A tyrosine on a helix near the C-terminus was the most distinctive residue of the site, its aromatic ring sharing the surface with methionines, valines and scattered charged groups. It belonged to the target, a hemerythrin family protein from Calditrichota bacterium, whose sequence here may represent a single domain.

Target sequence: MTFMPWKDEYSVGVQLFDDQHQKMFQFINDLNDAMMDVEEQAVLFAIIEGLIEYTKKHFKDEEDNLRRHCFSGLAEHEAEHQKLTKSVIDFSVENKNHDSSVTVKVMDFLYHWITDHILDSDKKYSEFLKGKEIIGDV

Starting minibinder, 88 residues: SREESDRPMVRQLFRYALAPQARLRALRAAGDRSAARRFVEDLRAEAVELIIDYEEKDGIDLDGLIDLDEFRELQEFLRDYRRRKAAQ

Co-folded model of the target and the binder:
Amino acid sequence: MTFMPWKDEYSVGVQLFDDQHQKMFQFINDLNDAMMDVEEQAVLFAIIEGLIEYTKKHFKDEEDNLRRHCFSGLAEHEAEHQKLTKSVIDFSVENKNHDSSVTVKVMDFLYHWITDHILDSDKKYSEFLKGKEIIGDV
Amino acid sequence: SREESDRPMVRQLFRYALAPQARLRALRAAGDRSAARRFVEDLRAEAVELIIDYEEKDGIDLDGLIDLDEFRELQEFLRDYRRRKAAQ
Repeated sequence: MTFMPWKDEYSVGVQLFDDQHQKMFQFINDLNDAMMDVEEQAVLFAIIEGLIEYTKKHFKDEEDNLRRHCFSGLAEHEAEHQKLTKSVIDFSVENKNHDSSVTVKVMDFLYHWITDHILDSDKKYSEFLKGKEIIGDV
Repeated sequence: SREESDRPMVRQLFRYALAPQARLRALRAAGDRSAARRFVEDLRAEAVELIIDYEEKDGIDLDGLIDLDEFRELQEFLRDYRRRKAAQ
């Protein structure tokens, strides 16, 4: 059973960003599968690092397209991205520095981290970007 | 709603809480991997802690979510916890 199945309610109406969000879900689902398979911590942290790197790419692509089209909420969206990026990095570093295992608390954090971003932040640009040219790759 | 958006995570917490017994038996049969065994034990303990947190915040209906045989131990634990908290 997939931990975080994609649902239409997560769509932001921009195919590129929906595909990128689905790939972020895949990182989290892969982490869940690895935890359920009792994989070594090094494997779990590698998946988290991949998610962090992909998140940075995704945020840059959103910001670049919002900037190209002069979205009035760009500065606020960039600030939210900076806060979200810092929170996932700080959470990951704290676990490593305290020799903590990747555990259920990490999954709970990531679940809310991604869903809150999409539902509370990314939805704000949905109507604005509708029908506009979007540049980037998955 | 908040309860609907949290439901996937709550279901997964039950899987983390209830899966350790079968997985722990398999790990013991496969050999001495104390780190893996500790990880599975910690997975269960943290899952129960978070289930309690979700119940206190969101009032999640636990009875409808999982197989009754695997759920009974967790349900009894949660009942005891609720009783102790109400007495405070």

All structures and outcomes described here were computational predictions, and none was measured. Each mutant was made from the best design so far, the incumbent, and compared with it. Mutations always refer to the binder.

The starting design used two helices. The first ran from that tyrosine, target Tyr111, past Asn32 and Met36 to the loop at Val38. The second extended from the same loop across target Val104, Lys105 and Asp108.

For L13Q, predicted binding deteriorated sharply relative to the starting design. Binder Leu13, in the first helix, had only grazed target Val104, and the glutamine mutant could not be placed with confidence. So light a contact hardly explained the loss, although leucine may have supported the binder's own fold or helped exclude water beside the valine.

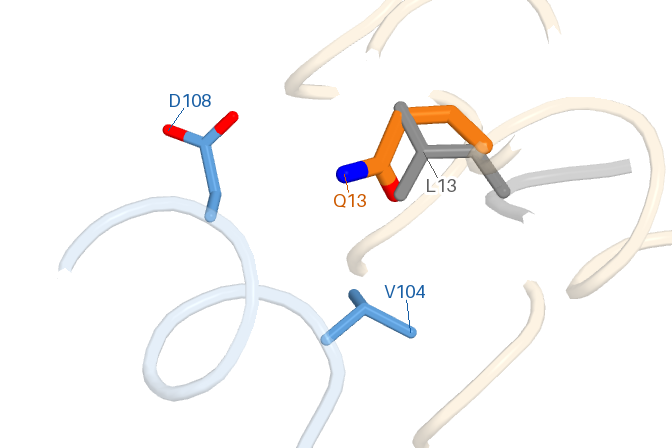
L13Q beside target Val104 and Asp108, with the old side chain in gray, the new one in orange and target residues in blue. The close-ups each come from a single predicted structure, whose polar contacts are dashed; the text goes by what most predictions agree on, which may be fewer bonds.

The effect of D6Y+F39I+V40Y on modelled target engagement was a large reduction. Binder Tyr6 settled against target His112, which the aspartate had merely brushed. In the second helix, however, Phe39 had rested on target Met35, Val38 and Leu44, and Val40 on Val38, and neither replacement held a steady contact. Binder Arg23 also stopped packing on Val38, and Tyr54 lost its hydrogen bond to target His112. The loosened hold around Val38 probably outweighed the gain.

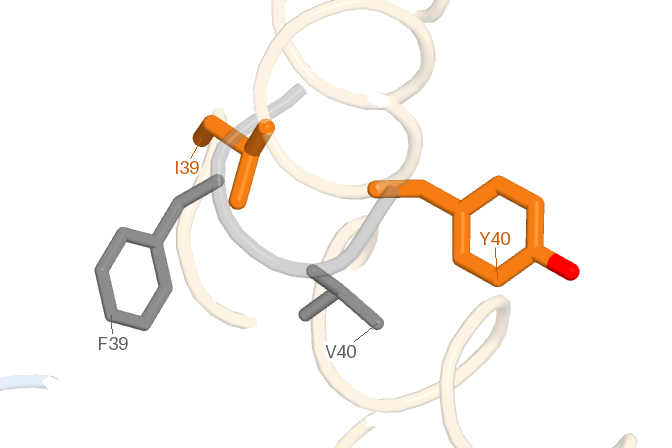
F39I and V40Y, with the old binder laid onto the new pose and no target residue near enough to draw.

Relative to the incumbent, E46R was predicted to bind far worse. Binder Glu46, in the second helix, had hydrogen-bonded to target Thr103 and the backbone of Lys105 while packing against both residues and Val104. No reliable complex emerged with arginine, which could not accept such bonds and would have brought a positive charge up to the lysine.

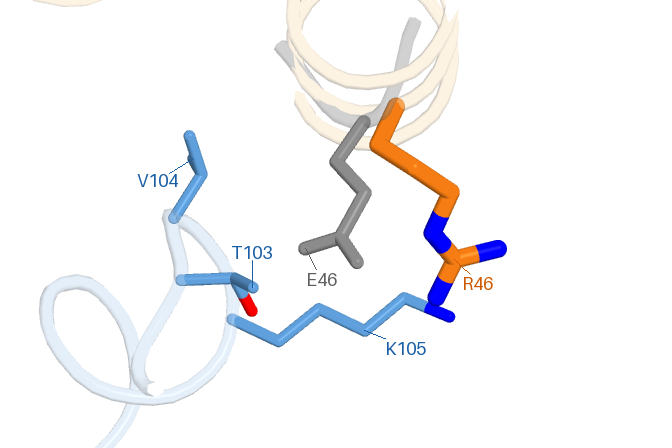
E46R laid onto the earlier design's pose, beside target Thr103, Val104 and Lys105.

For P20A+F39Q+E46M, predicted binding improved, and this mutant became the incumbent. Binder Met46 gave up the glutamate's hydrogen bonds but lay against target Ser101, Val104 and Lys105, so a negative charge was evidently dispensable there. Gln39 exchanged the phenylalanine's hydrophobic contacts for packing on target Gln41 and Ser100, with a backbone hydrogen bond to the latter. Ala20 just reached target Val38, and removing a proline may have regularized the first helix. Elsewhere, binder Arg15 gained contact with target Met36, while Glu49 lost its salt bridge to target Lys105. The benefit could not be assigned to any one mutation.

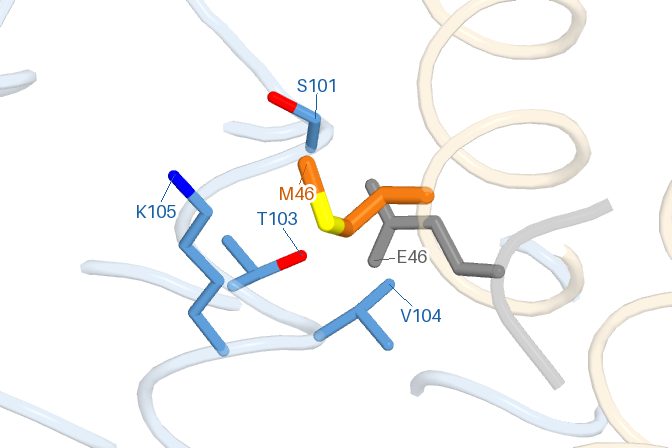
E46M among target Ser101, Thr103, Val104 and Lys105.

The effect of R23P+D42F+Y54H on modelled engagement was a clear reduction. Binder Arg23 had hydrogen-bonded to the backbone of target Asp37 and Val38, whereas proline made no lasting contact and may have distorted the first helix. His54 kept the tyrosine's hydrogen bond to target Asp108 but lost the one to His112. Phe42 removed a negative charge near target Asp99, yet scarcely touched that loop.

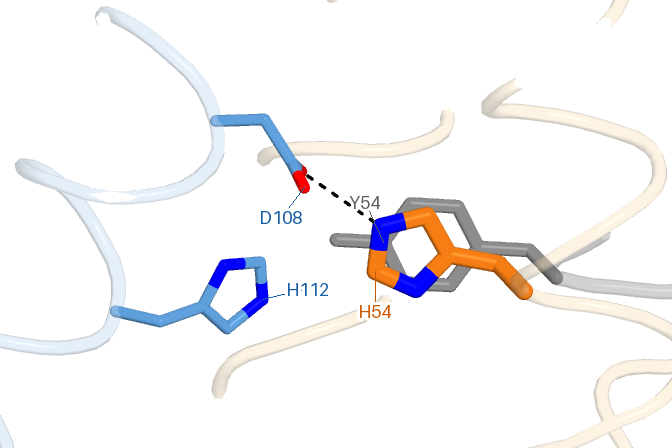
Y54H opposite target Asp108 and His112.

Relative to the incumbent, S5R+R23F+Q39L+D42N was expected to bind much more weakly, and its position on the target was uncertain. Binder Ser5 had made a backbone hydrogen bond to target Tyr111, where the much larger arginine may have caused crowding. Phe23 could not reproduce the arginine's bonds to the target backbone, and Leu39 removed a polar side chain from beside target Ser100. Asn42 only neutralized a charge near target Asp99. The individual contributions remained unresolved.

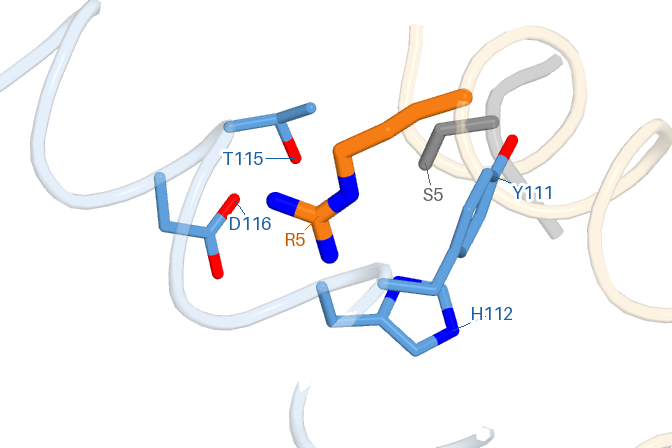
S5R laid onto the earlier design's pose, near target Tyr111, His112, Thr115 and Asp116.

For Y16R, predicted binding fell steeply, and no dependable pose was found. Binder Tyr16, in the middle of the first helix, had hydrogen-bonded to target Asn32 while packing against it and against Met35, Met36 and Met107. Arginine could also donate hydrogen bonds, but a flexible, charged side chain was presumably a poor substitute for an aromatic ring among methionines.

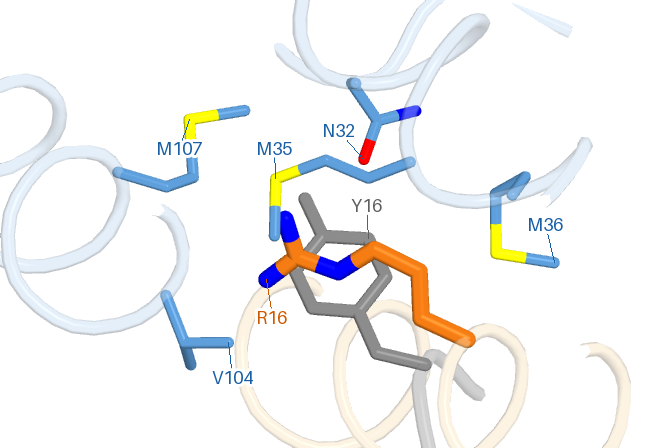
Y16R laid onto the earlier design's pose, among target Asn32, Met35, Met36, Val104 and Met107.

The effect of A36Y on modelled engagement was a severe reduction. Binder Ala36, in the second helix, had no steady contact with the target, yet the tyrosine mutant lacked a convincing pose. The contacts offered no explanation, although a bulky ring might have disturbed the packing of the binder's own helices.

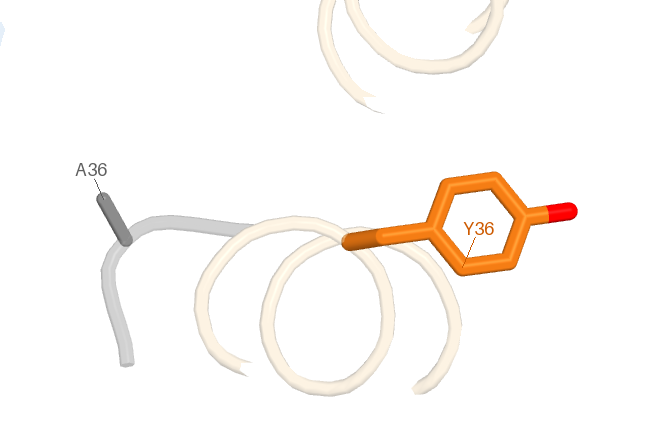
A36Y laid onto the earlier design's pose, with no target residue near enough to draw.

Relative to the incumbent, R23K+A35E+D42Q+L43F was predicted to bind better, and it was carried forward. Binder Leu43 had packed only on target Val104, whereas Phe43 spanned Val104 and Met35 and made a backbone hydrogen bond to Ser100. Gln42 removed the like charge beside target Asp99, and binder Gln39 gained further hydrogen bonding to Ser100. Lys23 retained packing and a backbone bond at target Val38, while Glu35 made no steady contact. Fuller coverage of the hydrophobic patch was a plausible cause, though it was not tested alone.

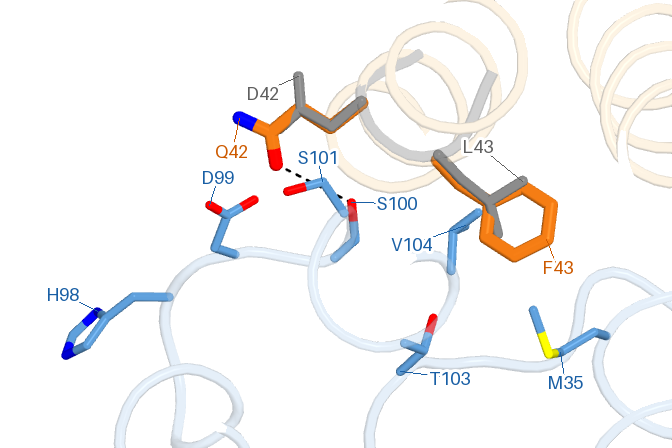
L43F and D42Q near target Met35, Val104 and the loop from His98 to Ser101.

For M9Y+A19Y+Y54R, predicted binding deteriorated greatly, leaving no trustworthy model of the complex. Binder Met9 had fitted against target Met107, Asp108 and Tyr111, a space that a rigid ring might not have suited. Tyr19 added bulk where alanine had skimmed target Met36 and Val38. Arg54 might in principle have paired with target Asp108, but it replaced a tyrosine bonded to both Asp108 and His112. Any of these changes could have been responsible.

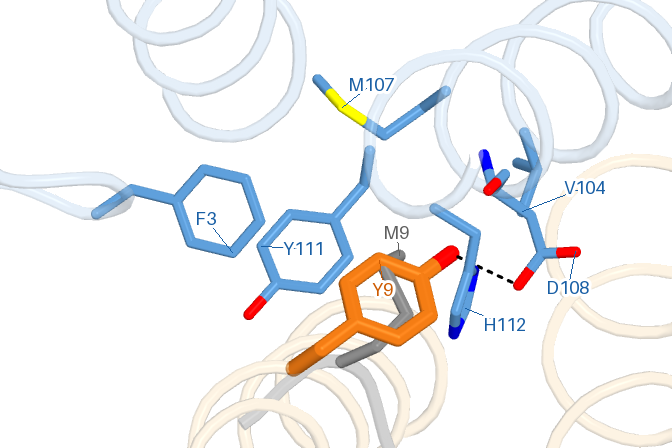
M9Y near target Phe3, Val104, Met107, Asp108, Tyr111 and His112.

The effect of R15E+A20V+Q39T on modelled engagement was a marked reduction, with no binding mode defined. Binder Arg15 had packed on target Met36, Ala20 had lain just beside Val38, and Gln39 had hydrogen-bonded to Ser100. Shorter side chains at positions 15 and 39 may have failed to reach their partners. Valine and threonine, both branched at the beta carbon, were also less suited to helices than the residues they replaced.

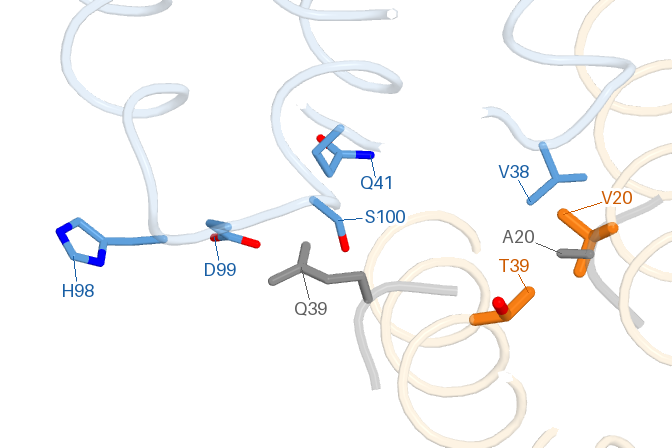
Q39T and A20V laid onto the earlier design's pose, near target Val38, Gln41, His98, Asp99 and Ser100.

Relative to the incumbent, P8I was expected to bind better, and it took the incumbent's place. Binder Pro8, early in the first helix, had by then only faint contact with target Phe3 and Tyr111. Isoleucine packed against the tyrosine, as now did binder Ser5, and binder Arg2 came to rest on target His112. The gain belonged to this single mutation and probably reflected better coverage of the ring, perhaps with a more regular helix. It came even though binder Gln39 lost hydrogen bonds to target Ser100 and Tyr16 lost contact with target Met107.

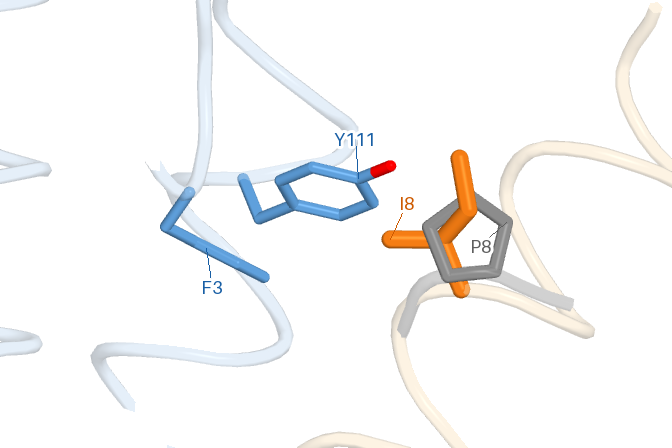
P8I beside target Phe3 and Tyr111.

For I8D+M9S+F43L, predicted binding worsened substantially. Binder Asp8 still lay on target Tyr111, but offered the ring a charged group in place of a hydrocarbon. Ser9 traded the methionine's packing on target Asp108 and Tyr111 for hydrogen bonds to Asp108 and His112, and Leu43 only grazed target Met35 and Val104. Binder Lys23 also lost its bond to the target backbone. The new polar contacts apparently did not compensate for thinner hydrophobic packing in both helices.

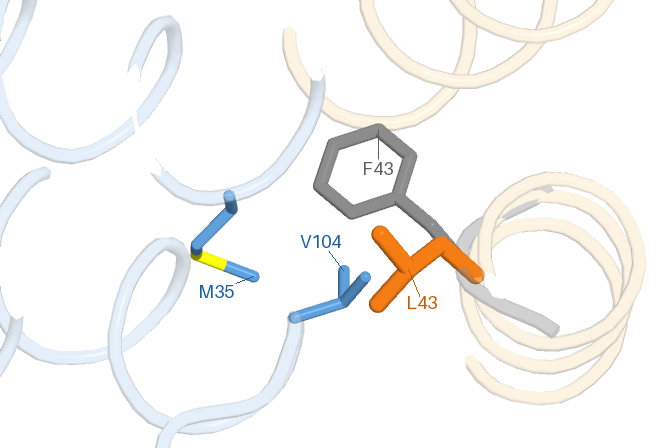
F43L beside target Met35 and Val104, with the old binder laid onto the new pose.

The effect of K23R+R33D+Q39E+Q42D on modelled engagement was negligible, and the incumbent was retained. Binder Arg23 regained a hydrogen bond to the backbone of target Asp37, Glu39 packed on target Gln41 and Ser100, and Asp42 also packed on Ser100. Position 33, in a binder loop, stayed off the interface. Since positions 23 and 42 had reverted without evident cost, Phe43 became the likelier source of the earlier gain, although compensation among these mutations could not be excluded.

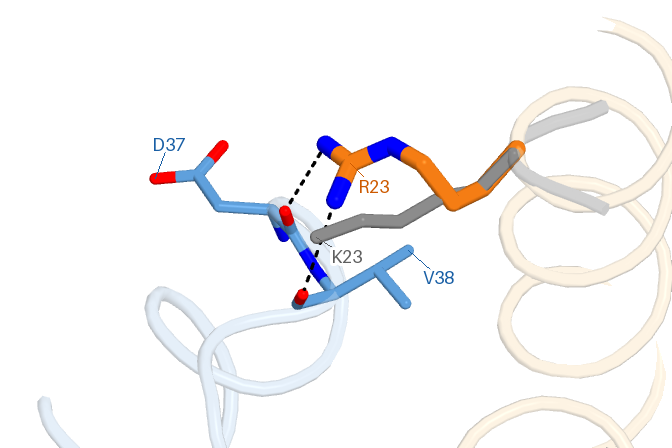
K23R beside target Asp37 and Val38.

Relative to the incumbent, I8R was predicted to bind about equally well, so isoleucine stayed. Binder Arg8 preserved packing on target Tyr111, added packing on Phe3 and hydrogen-bonded to the Phe3 backbone, but approached the like charge of target Lys7. These effects may have cancelled, with arginine's long aliphatic stem standing in for isoleucine against the ring.

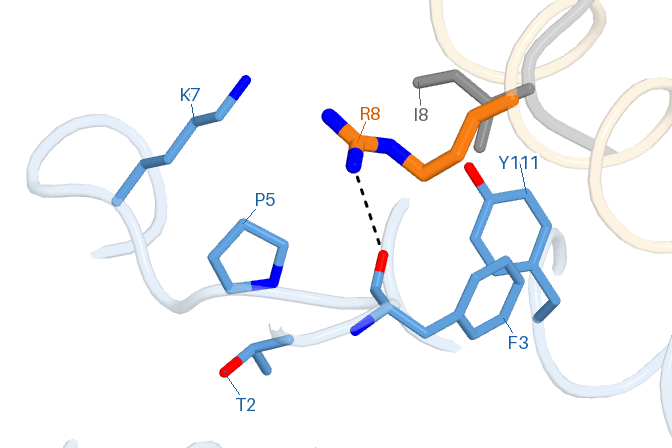
I8R near target Thr2, Phe3, Pro5, Lys7 and Tyr111.

For M9N+Q39R+A47F, predicted binding declined heavily, and the binder shifted on the target. Binder Asn9 hydrogen-bonded to target Asp108 but gave up the methionine's packing on Tyr111. Arg39 reached target Glu39 and Glu40, and Phe47 packed on target Met35 where alanine had brushed Val104. Despite some new contacts along the first helix, binder Arg2 lost its salt bridge to target Asp116, Ser5 left Tyr111, and Gln12 no longer packed on Asn32. Added bulk at position 47 may have displaced the binder, but its role was not isolated.

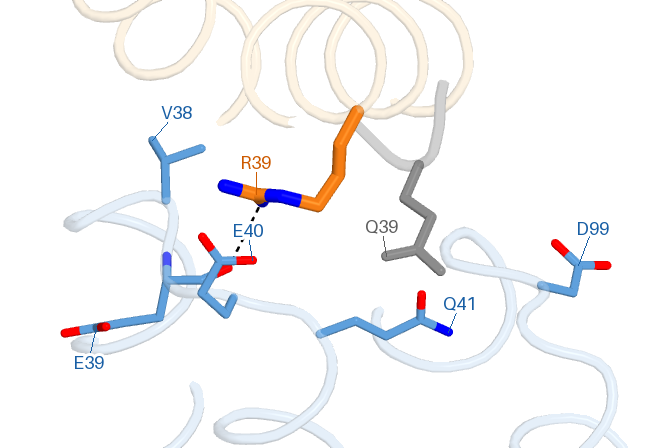
Q39R near target Val38, Glu39, Glu40, Gln41 and Asp99.

The best design overall was therefore the P8I mutant, which carried P8I+P20A+R23K+A35E+F39Q+D42Q+L43F+E46M relative to the start. It had a confidently modelled interface and was predicted to bind far better than the starting design.

Final sequence: SREESDRIMVRQLFRYALAAQAKLRALRAAGDRSEARRQVEQFRAMAVELIIDYEEKDGIDLDGLIDLDEFRELQEFLRDYRRRKAAQ

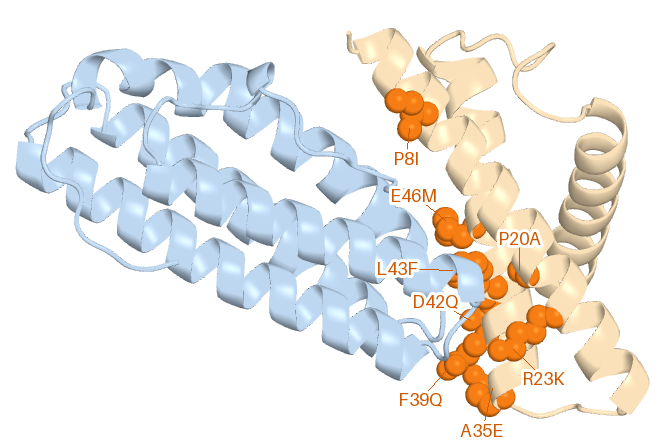
The whole final complex, with the target in pale blue, the binder in pale orange and side chains that differ from the start as orange spheres.

Taken together, the predictions favored hydrophobic coverage of the target, bordered by polar contacts. In the binder's first helix, target Tyr111 was best served by isoleucine or arginine at position 8 and methionine at 9. Position 16 called for tyrosine, which packed on target Met35 and Met36 and, like binder Gln12, hydrogen-bonded to Asn32. Lysine or arginine at 23 suited the backbone at target Val38, and binder Arg2 paired with target Asp116. In the second helix, the favored arrangement placed Val40 on target Val38, Phe43 across Met35 and Val104, Met46 and Leu50 around Val104, and Tyr54 between Asp108 and His112. Positions 39 and 42 tolerated either amide or acidic side chains.

The clearest changes to avoid, each tested alone, were arginine at binder positions 16 or 46, glutamine at 13 and tyrosine at 36, the last two showing that residues with little or no target contact could still matter. With less certainty, because they appeared only in combination, the predictions also disfavored small polar residues at 9, proline or phenylalanine at 23, and bulky rings at 19, 40 or 47.